# Substitutions in an antibody Fv against a bacterial DUF7660 domain-containing protein

Target, a bacterial DUF7660 domain-containing protein: MNELNKKVQEIETREDFLCFMRMLINDINNNKWENNTLLNYLEGIEGWVDDMDGYFKNIKDFDALGKIENNQLDWKILAKIFLAATIYE

Starting Fv, numbered sequentially along each chain: VH: QVQLVQSGAEVKKPGSSVKVSCKASGYTRKIYFTHWVRQAPGQGLEWMGEIFPFFFYIDYNQRFKGRVTITADESTSTAYMELSSLRSEDTAVYYCARVTKLKHGEIDIWGQGTLVTVSS VL: DIVMTQTPLSLSVTPGQPASISCRSSQSLLDKYGDNSLHWYLQKPGQSPQLLIYEASNRASGVPDRFSGSGSGTDFTLKISRVEAEDVGVYYCMQSFTLTNTFGQGTKLEIK

Co-folded model of the target and the binder:
């Protein structure tokens, strides 16, 4: 988990995202996720996407916030959704 | 129903360090902002910093530059604030506080406070 | 750092009468999305602070409707339409517009 949480900050490209996703897929085999059913994971995605503008506003990440307001994503934002979904409600 | 329970009062000598803990109990979401705020006797509130450990975000009040370290242990739902090179002016009640409604970003739950007394 | 200036620093009010507290910031707290990053807290005697108003004008859950917040940019006001004995304490504004958050000096409200 800590390695994933560091890696997600470094994502810029599609290739970075794919590397991250391989790490995330491996992580479910080695760690217990709070959201460990398909339903709970999908609810986690929904919950984070609903609230994530608050996160980015709080940390003053205006680049990410601007993308979200314009209905855009980048690979880093997308990876953060998948990582937060492991625990977010 | 979340409660923030802080470690007990401490008496310290100038030049030493103090580490205050803040444990969340009750229903716990494990993805929060935790803030630290202090209040000297008879004085107002002073923001010290914040942490969002899940994404390695930490921000400090520059007034404390190099003296404050904020950490967290997600496995125990505990945040920590360490203040080093203590001076008499650091005598204060130290609060932890959390943002539980991420959408809005406002502090909405406070710990009971920890009195730290710095005396020679 | 954004300096937050509260006036008055002390206020003595007859029960049932209104009270008004001003908070002024050294720079605008209005973001490009139309939100003011200004919050009000009450610290009752012997207690930890508690949230009253967030983003200038929104009452926190459980806060009576006699509390209201207004203002934008650099000038903000907290109003209590009818002061009650339980409203005694110190009121703080806080800005979260910049990375370093700052509080006002506090306004002590007393019943006379």
């Amino acid at each position: 988990m800590n390695e994933l949480n560091k890696k997600v900050q470094e994502i810029e490209t599609r290739e970075d995202f794919l590397c991250f996703m391989r790490m995330l897929i491996n992580d479910i085999n080695n760690n217990k996720w709070e959201n460990n059913t398909l339903l709970n994971y999908l609810e986690g995605i929904e919950g984070w996407v609903d609230d994530m503008d608050g996160y980015f506003k709080n940390i003053k990440d205006f680049d990410a916030l601007g993308k979200i307001e314009n209905n855009q994503l980048d690979w880093k934002i997308l990876a953060k959704i998948f990582l937060a979904a492991t625990i977010y409600e | 129903q979340v409660q923030l329970v802080q470690s007990g009062a401490e008496v310290k000598k100038p030049g030493s360090s103090v580490k205050v803990s803040c444990k969340a109990s009750g229903y716990t979401r494990k993805i929060y902002f935790t803030h630290w705020v202090r209040q000297a006797p008879g004085q107002g509130l002073e923001w010290m910093g914040e942490i969002f450990p899940f994404f390695f975000y930490i921000d400090y009040n520059q007034r404390f530059k190099g003296r404050v370290t904020i950490t967290a242990d997600e496995s125990t739902s505990t945040a920590y604030m360490e203040l080093s090179s203590l001076r008499s002016e650091d005598t204060a009640v130290y609060y932890c506080a959390r943002v539980t409604k991420l959408k809005h970003g406002e502090i909405d739950i406070w710990g009971q406070g920890t009195l730290v007394t710095v005396s020679s | 750092d954004i300096v937050m200036t509260q006036t008055p620093l002390s206020l003595s009010v007859t029960p049932g009468q209104p009270a008004s507290i001003s908070c002024r910031s050294s720079q605008s707290l209005l973001d490009k999305y139309g939100d003011n990053s200004l919050h009000w807290y009450l610290q009752k005697p012997g207690q930890s602070p508690q949230l009253l108003i967030y983003e200038a004008s929104n009452r926190a859950s459980g806060v009576p409707d006699r509390f209201s917040g207004s203002g934008s940019g650099t000038d903000f006001t907290l109003k209590i339409s009818r002061v009650e004995a339980e409203d005694v304490g110190v009121y703080y504004c806080m800005q979260s517009f910049t990375l370093t958050n700052t509080f006002g000096q506090g306004t002590k409200l007393e019943i006379k």

All structures and outcomes described here were predicted computationally, and none was measured.

## Trial 1

Heavy-chain Tyr27→Lys and Lys103→Tyr were together predicted to be deleterious relative to the starting Fv, which remained the parent. In CDR-H1, Lys27 lost the hydrogen bond that tyrosine had made to target Glu89. In CDR-H3, Lys103 had engaged the target's acidic Asp50, Asp51 and Asp53, forming a salt bridge with the last, whereas the uncharged tyrosine only grazed target Gly54. Either loss could have mattered.

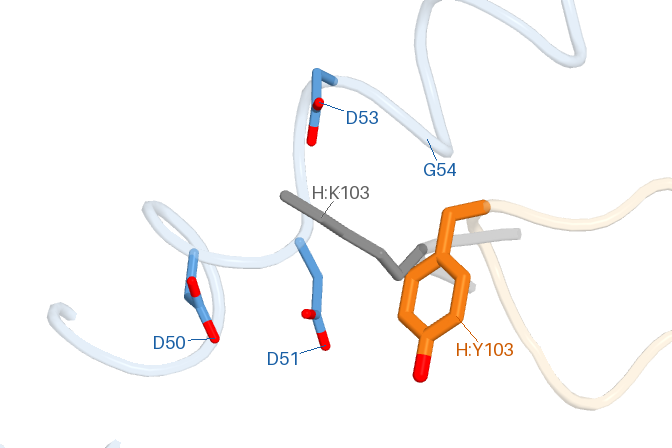
Heavy-chain Lys103→Tyr, with the old side chain gray, the new one orange, and target Asp50, Asp51, Asp53 and Gly54 blue. These views use one predicted model apiece and draw its polar contacts as dashes; a bond that most other predictions lack is treated as absent in the text.

## Trial 2

Predicted affinity rose with heavy-chain Phe54→Leu, which was carried forward. This CDR-H2 phenylalanine had rested against Leu83, Ala84 and Ile87 on a target helix. Leucine kept the latter two contacts, and a backbone hydrogen bond to target Asn5 passed to heavy-chain Phe55. A smaller aliphatic side chain may have fitted this nonpolar patch more comfortably.

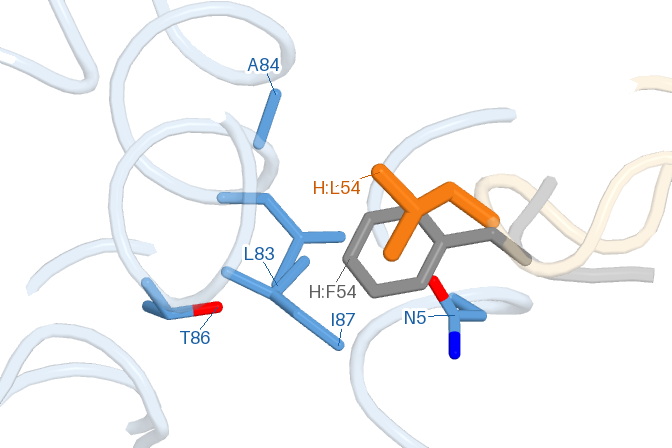
Heavy-chain Phe54→Leu beside target Asn5, Leu83, Ala84 and Ile87.

## Trial 3

Heavy-chain Phe56→Ala with Lys101→Leu was expected to enhance affinity, and both joined Leu54 in the new parent. Phe56 had only brushed target Asn5 and Lys6, whereas alanine settled against them, perhaps because its small size allowed a closer approach. Position 101 in CDR-H3 had no persistent target contact before or after. Neither substitution was tested alone, so the gain belonged to the pair.

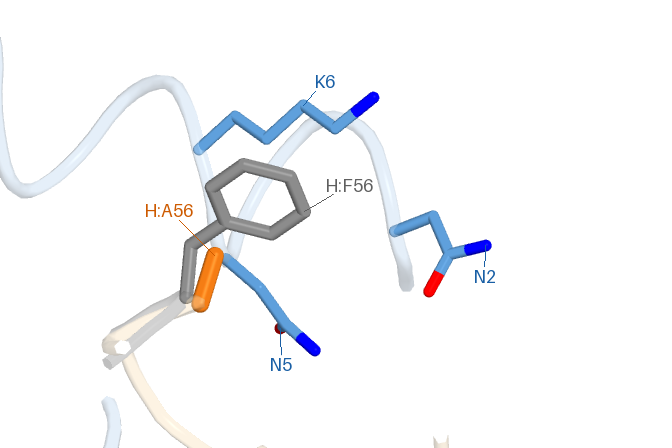
Heavy-chain Phe56→Ala with target Asn2, Asn5 and Lys6.

## Trial 4

The variant combining heavy-chain Leu102→Lys and light-chain Leu99→Phe was predicted to bind worse and was discarded. Leu102 had lain against target Trp48, Asp51, Tyr55 and Tyr88; lysine exchanged the aromatic contacts for salt bridges to target Asp50 and Asp51. In CDR-L3, Phe99 retained leucine's contact with target Lys60 but lost Ile59. This trial alone could not separate the effects.

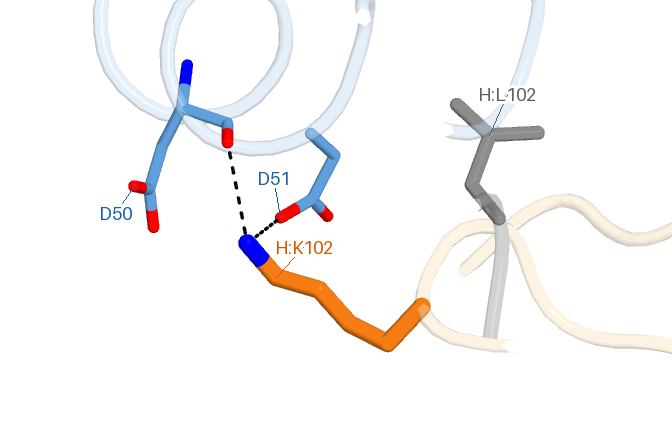
Heavy-chain Leu102→Lys near target Asp50 and Asp51, with the parent overlaid on the new pose.

## Trial 5

Alone, heavy-chain Leu102→Lys was predicted to be neutral, and the parent was retained. Lysine again paired with target Asp50 and Asp51, while heavy-chain Leu101 took up contacts with target Trp48 and Asp51. These gains plausibly offset the loss of Leu102's aromatic contacts and of the salt bridge between heavy-chain Lys103 and target Asp53. The result implicated light-chain Phe99 in trial 4.

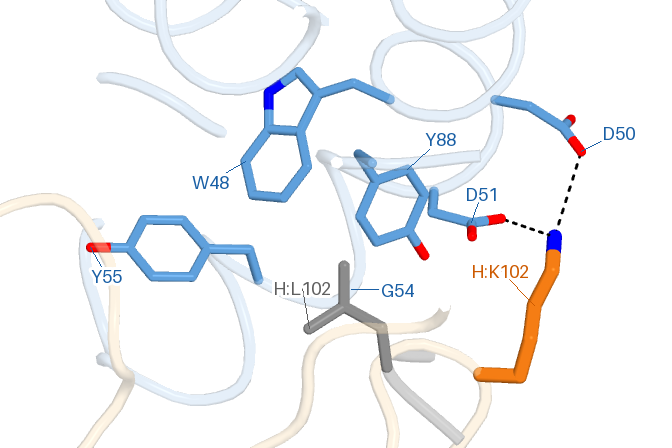
Heavy-chain Leu102→Lys among target Trp48, Asp50, Asp51, Tyr55 and Tyr88.

## Trial 6

Heavy-chain Leu54→Ile left predicted affinity essentially unchanged and was not adopted. Isoleucine contacted target Leu83 instead of Ala84 and Ile87, and its backbone hydrogen-bonded to target Asn5. The patch apparently accepted either aliphatic isomer.

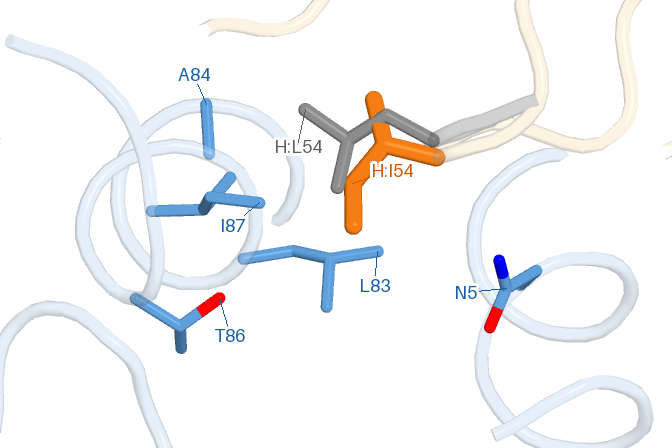
Heavy-chain Leu54→Ile with target Asn5, Leu83, Ala84 and Ile87.

## Trial 7

With light-chain Lys32→Arg and Leu99→Phe, predicted affinity fell, so neither was kept. Arginine preserved the salt bridge from CDR-L1 to target Glu69, consistent with its conserved charge. Phe99 again lost contact with target Ile59, making it the likelier cause.

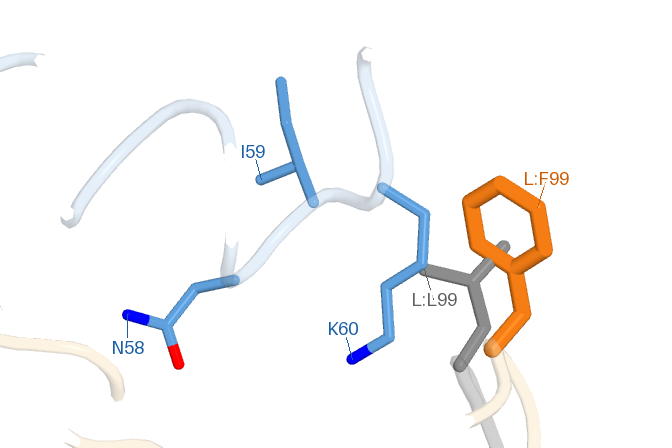
Light-chain Leu99→Phe beside target Asn58, Ile59 and Lys60.

## Trial 8

Light-chain Tyr33→Asp with Leu99→Phe was expected to reduce affinity, and the parent stood. Tyr33 had leaned on target Lys57 and Glu69 and hydrogen-bonded to the latter. Aspartate instead placed a negative charge near that glutamate, which also lost its salt bridge to light-chain Lys32. Repulsion may have contributed, although Phe99 lost target Ile59 here too.

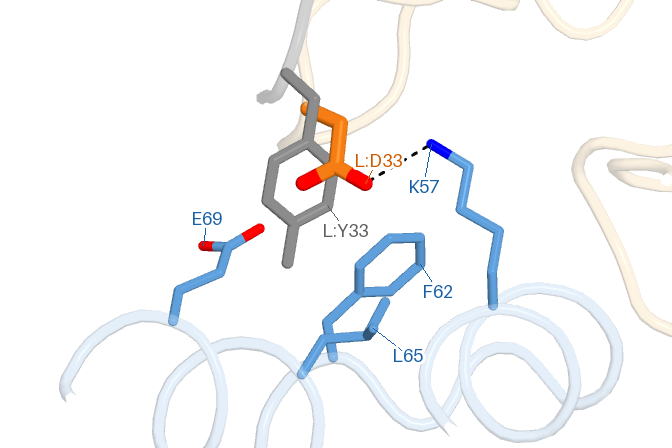
Light-chain Tyr33→Asp near target Lys57, Phe62, Leu65 and Glu69, with the parent overlaid on the new pose.

## Trial 9

Heavy-chain Pro53→Gln and Leu54→Asn were predicted to be strongly deleterious together and were dropped. Position 53 lost its backbone hydrogen bond to target Asn5. Asn54 merely skimmed target Asn5 and Ile87, giving up leucine's packing against Ala84 and Ile87. Removing proline may have loosened CDR-H2, while a polar amide probably suited the nonpolar patch poorly.

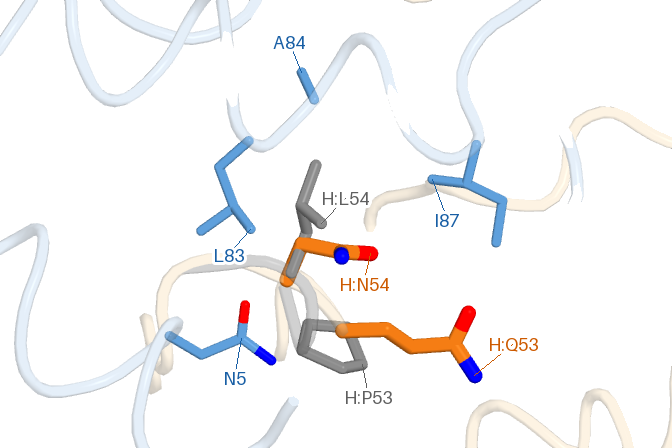
Heavy-chain Pro53→Gln and Leu54→Asn with target Asn5, Leu83, Ala84 and Ile87.

## Trial 10

Predicted affinity decreased with light-chain Leu99→Phe alone, so leucine stayed. Phenylalanine kept target Lys60 but lost Ile59, and light-chain Tyr33 lost contact with target Lys57. The rigid ring apparently could not reproduce leucine's fit. This could account for the declines in trials 4, 7 and 8, without showing that every accompanying substitution was harmless.

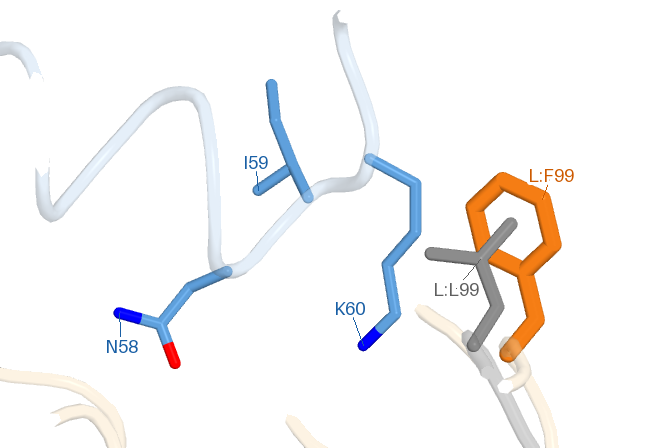
Light-chain Leu99→Phe with target Asn58, Ile59 and Lys60.

## Trial 11

The Fv bearing heavy-chain Phe52→Ile and Phe55→Arg was predicted to bind far worse and was set aside. Phe52 had packed against target Trp48 and Tyr55, whereas isoleucine contacted Ile59. Phe55 had nestled among target Val8, Trp48, Tyr55, Lys80 and Leu83, but arginine made only glancing contacts and lost the backbone hydrogen bond to target Gln9. This largely hydrophobic surface probably favored the aromatic rings over a smaller side chain paired with a charged one.

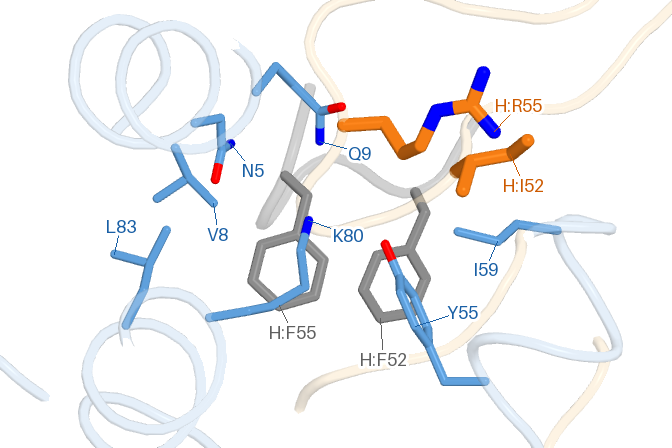
Heavy-chain Phe52→Ile and Phe55→Arg with target Val8, Gln9, Tyr55, Ile59, Lys80 and Leu83.

## Trial 12

Predicted affinity fell sharply with heavy-chain Phe52→Gln and Ala56→Thr, and neither was retained. Gln52 still contacted target Tyr55 but no longer Trp48. Thr56 replaced alanine's packing with hydrogen bonds to the backbone of target Asn5 and Lys6. Together with trial 11, this suggested that the Phe52 ring was important, although position 52 was never changed alone.

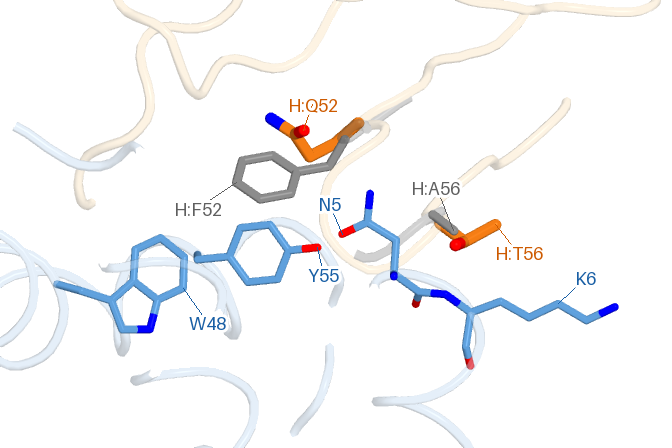
Heavy-chain Phe52→Gln and Ala56→Thr with target Asn5, Lys6, Trp48 and Tyr55.

## Trial 13

Light-chain Ser96→Tyr with Leu99→Ile was predicted to be deleterious and was not carried forward. Tyr96 kept serine's backbone hydrogen bond to target Lys60 and added no contact. Ile99, like phenylalanine, lost target Ile59, hinting that leucine's shape mattered beyond its hydrophobicity. Backbone hydrogen bonds from heavy-chain Leu102 and His104 to target Asn58 also disappeared.

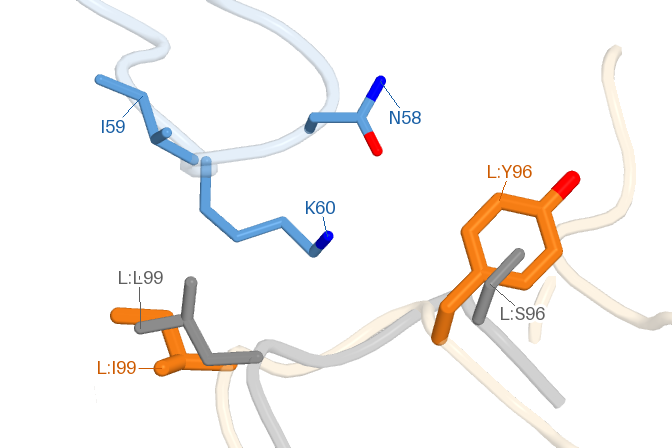
Light-chain Ser96→Tyr and Leu99→Ile beside target Asn58, Ile59 and Lys60.

## Trial 14

Heavy-chain Leu54→Gln was expected to reduce affinity, leaving the parent in place. Glutamine only loosely touched the target helix where leucine had packed against Ala84 and Ile87. CDR-H3 also lost its hydrogen bonds to target Asn58 and its salt bridge to Asp53. This single substitution supported the inference from trial 9 that polar amides were ill-suited to position 54.

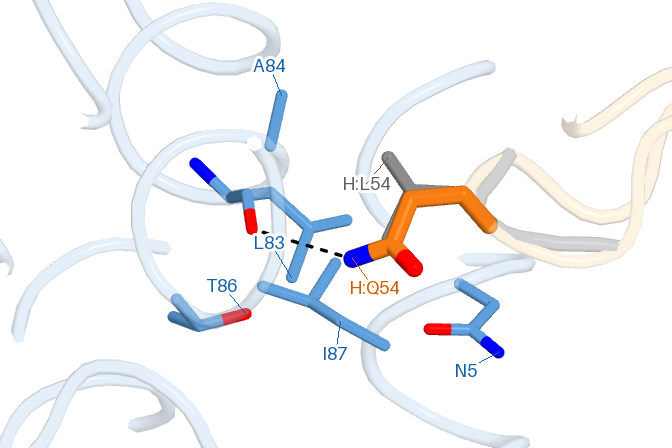
Heavy-chain Leu54→Gln with target Asn5, Leu83, Ala84, Thr86 and Ile87.

## Trial 15

With heavy-chain Tyr57→Val, predicted affinity decreased, and tyrosine was kept. Its ring had rested on target Ile59, whereas valine scarcely reached target Gln9, Tyr55 and Ile59. The CDR-H3 hydrogen bonds to target Asn58 were lost as well. Valine was probably too short to replace the ring.

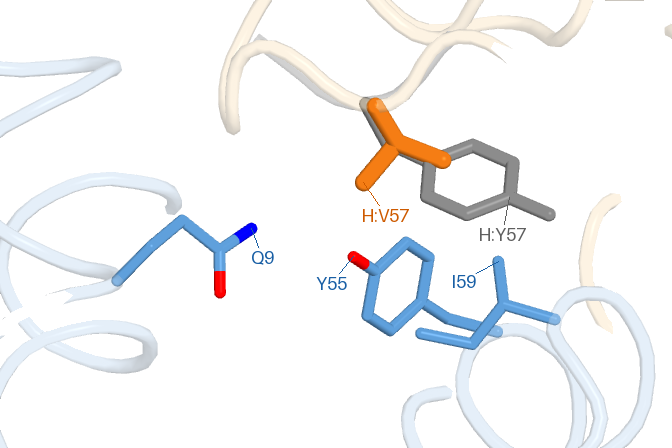
Heavy-chain Tyr57→Val near target Gln9, Tyr55 and Ile59.

## Final design

The best design came from trial 3. It carried heavy-chain Phe54→Leu, Phe56→Ala and Lys101→Leu, had a confidently modelled interface, and was predicted to bind better than the starting Fv.

Final Fv: VH: QVQLVQSGAEVKKPGSSVKVSCKASGYTRKIYFTHWVRQAPGQGLEWMGEIFPLFAYIDYNQRFKGRVTITADESTSTAYMELSSLRSEDTAVYYCARVTLLKHGEIDIWGQGTLVTVSS VL: DIVMTQTPLSLSVTPGQPASISCRSSQSLLDKYGDNSLHWYLQKPGQSPQLLIYEASNRASGVPDRFSGSGSGTDFTLKISRVEAEDVGVYYCMQSFTLTNTFGQGTKLEIK

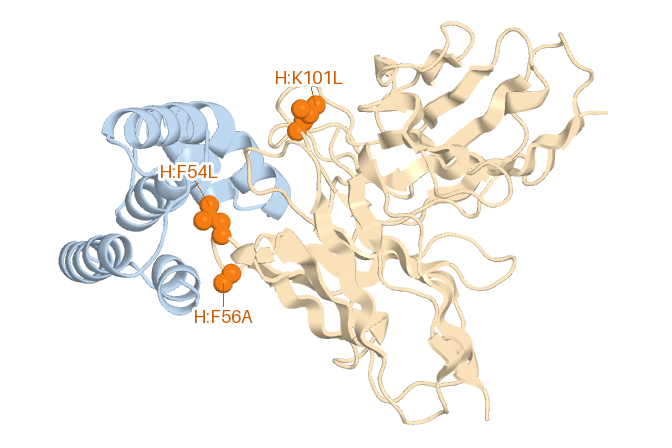
The final complex, with the target pale blue, the Fv pale orange, and side chains that differ from the start as orange spheres.

## What the predictions favored

The predictions favored a hydrophobic CDR-H2, with heavy-chain Phe52 and Phe55 against target Trp48 and Tyr55, and heavy-chain Tyr57 against target Ile59. At heavy-chain position 54, leucine or isoleucine suited the target's Leu83–Ile87 patch best, while heavy-chain Ala56 and Leu101 were favored as a pair. Light-chain position 99 preferred leucine, the only residue tried there that packed against target Ile59.

Around this core, the modelled charges were complementary: heavy-chain Lys103 met target Asp53, light-chain Lys32 met target Glu69, and light-chain Asp31 and Asp35 met target Lys57. Heavy-chain position 102, between aromatic and acidic target residues, accepted leucine or lysine.

Single substitutions argued against glutamine or phenylalanine at heavy-chain 54, valine at heavy-chain 57 and phenylalanine at light-chain 99. Paired substitutions argued, less conclusively, against removing heavy-chain Phe52, Pro53, Phe55 or Lys103, and against placing an acidic side chain beside target Glu69.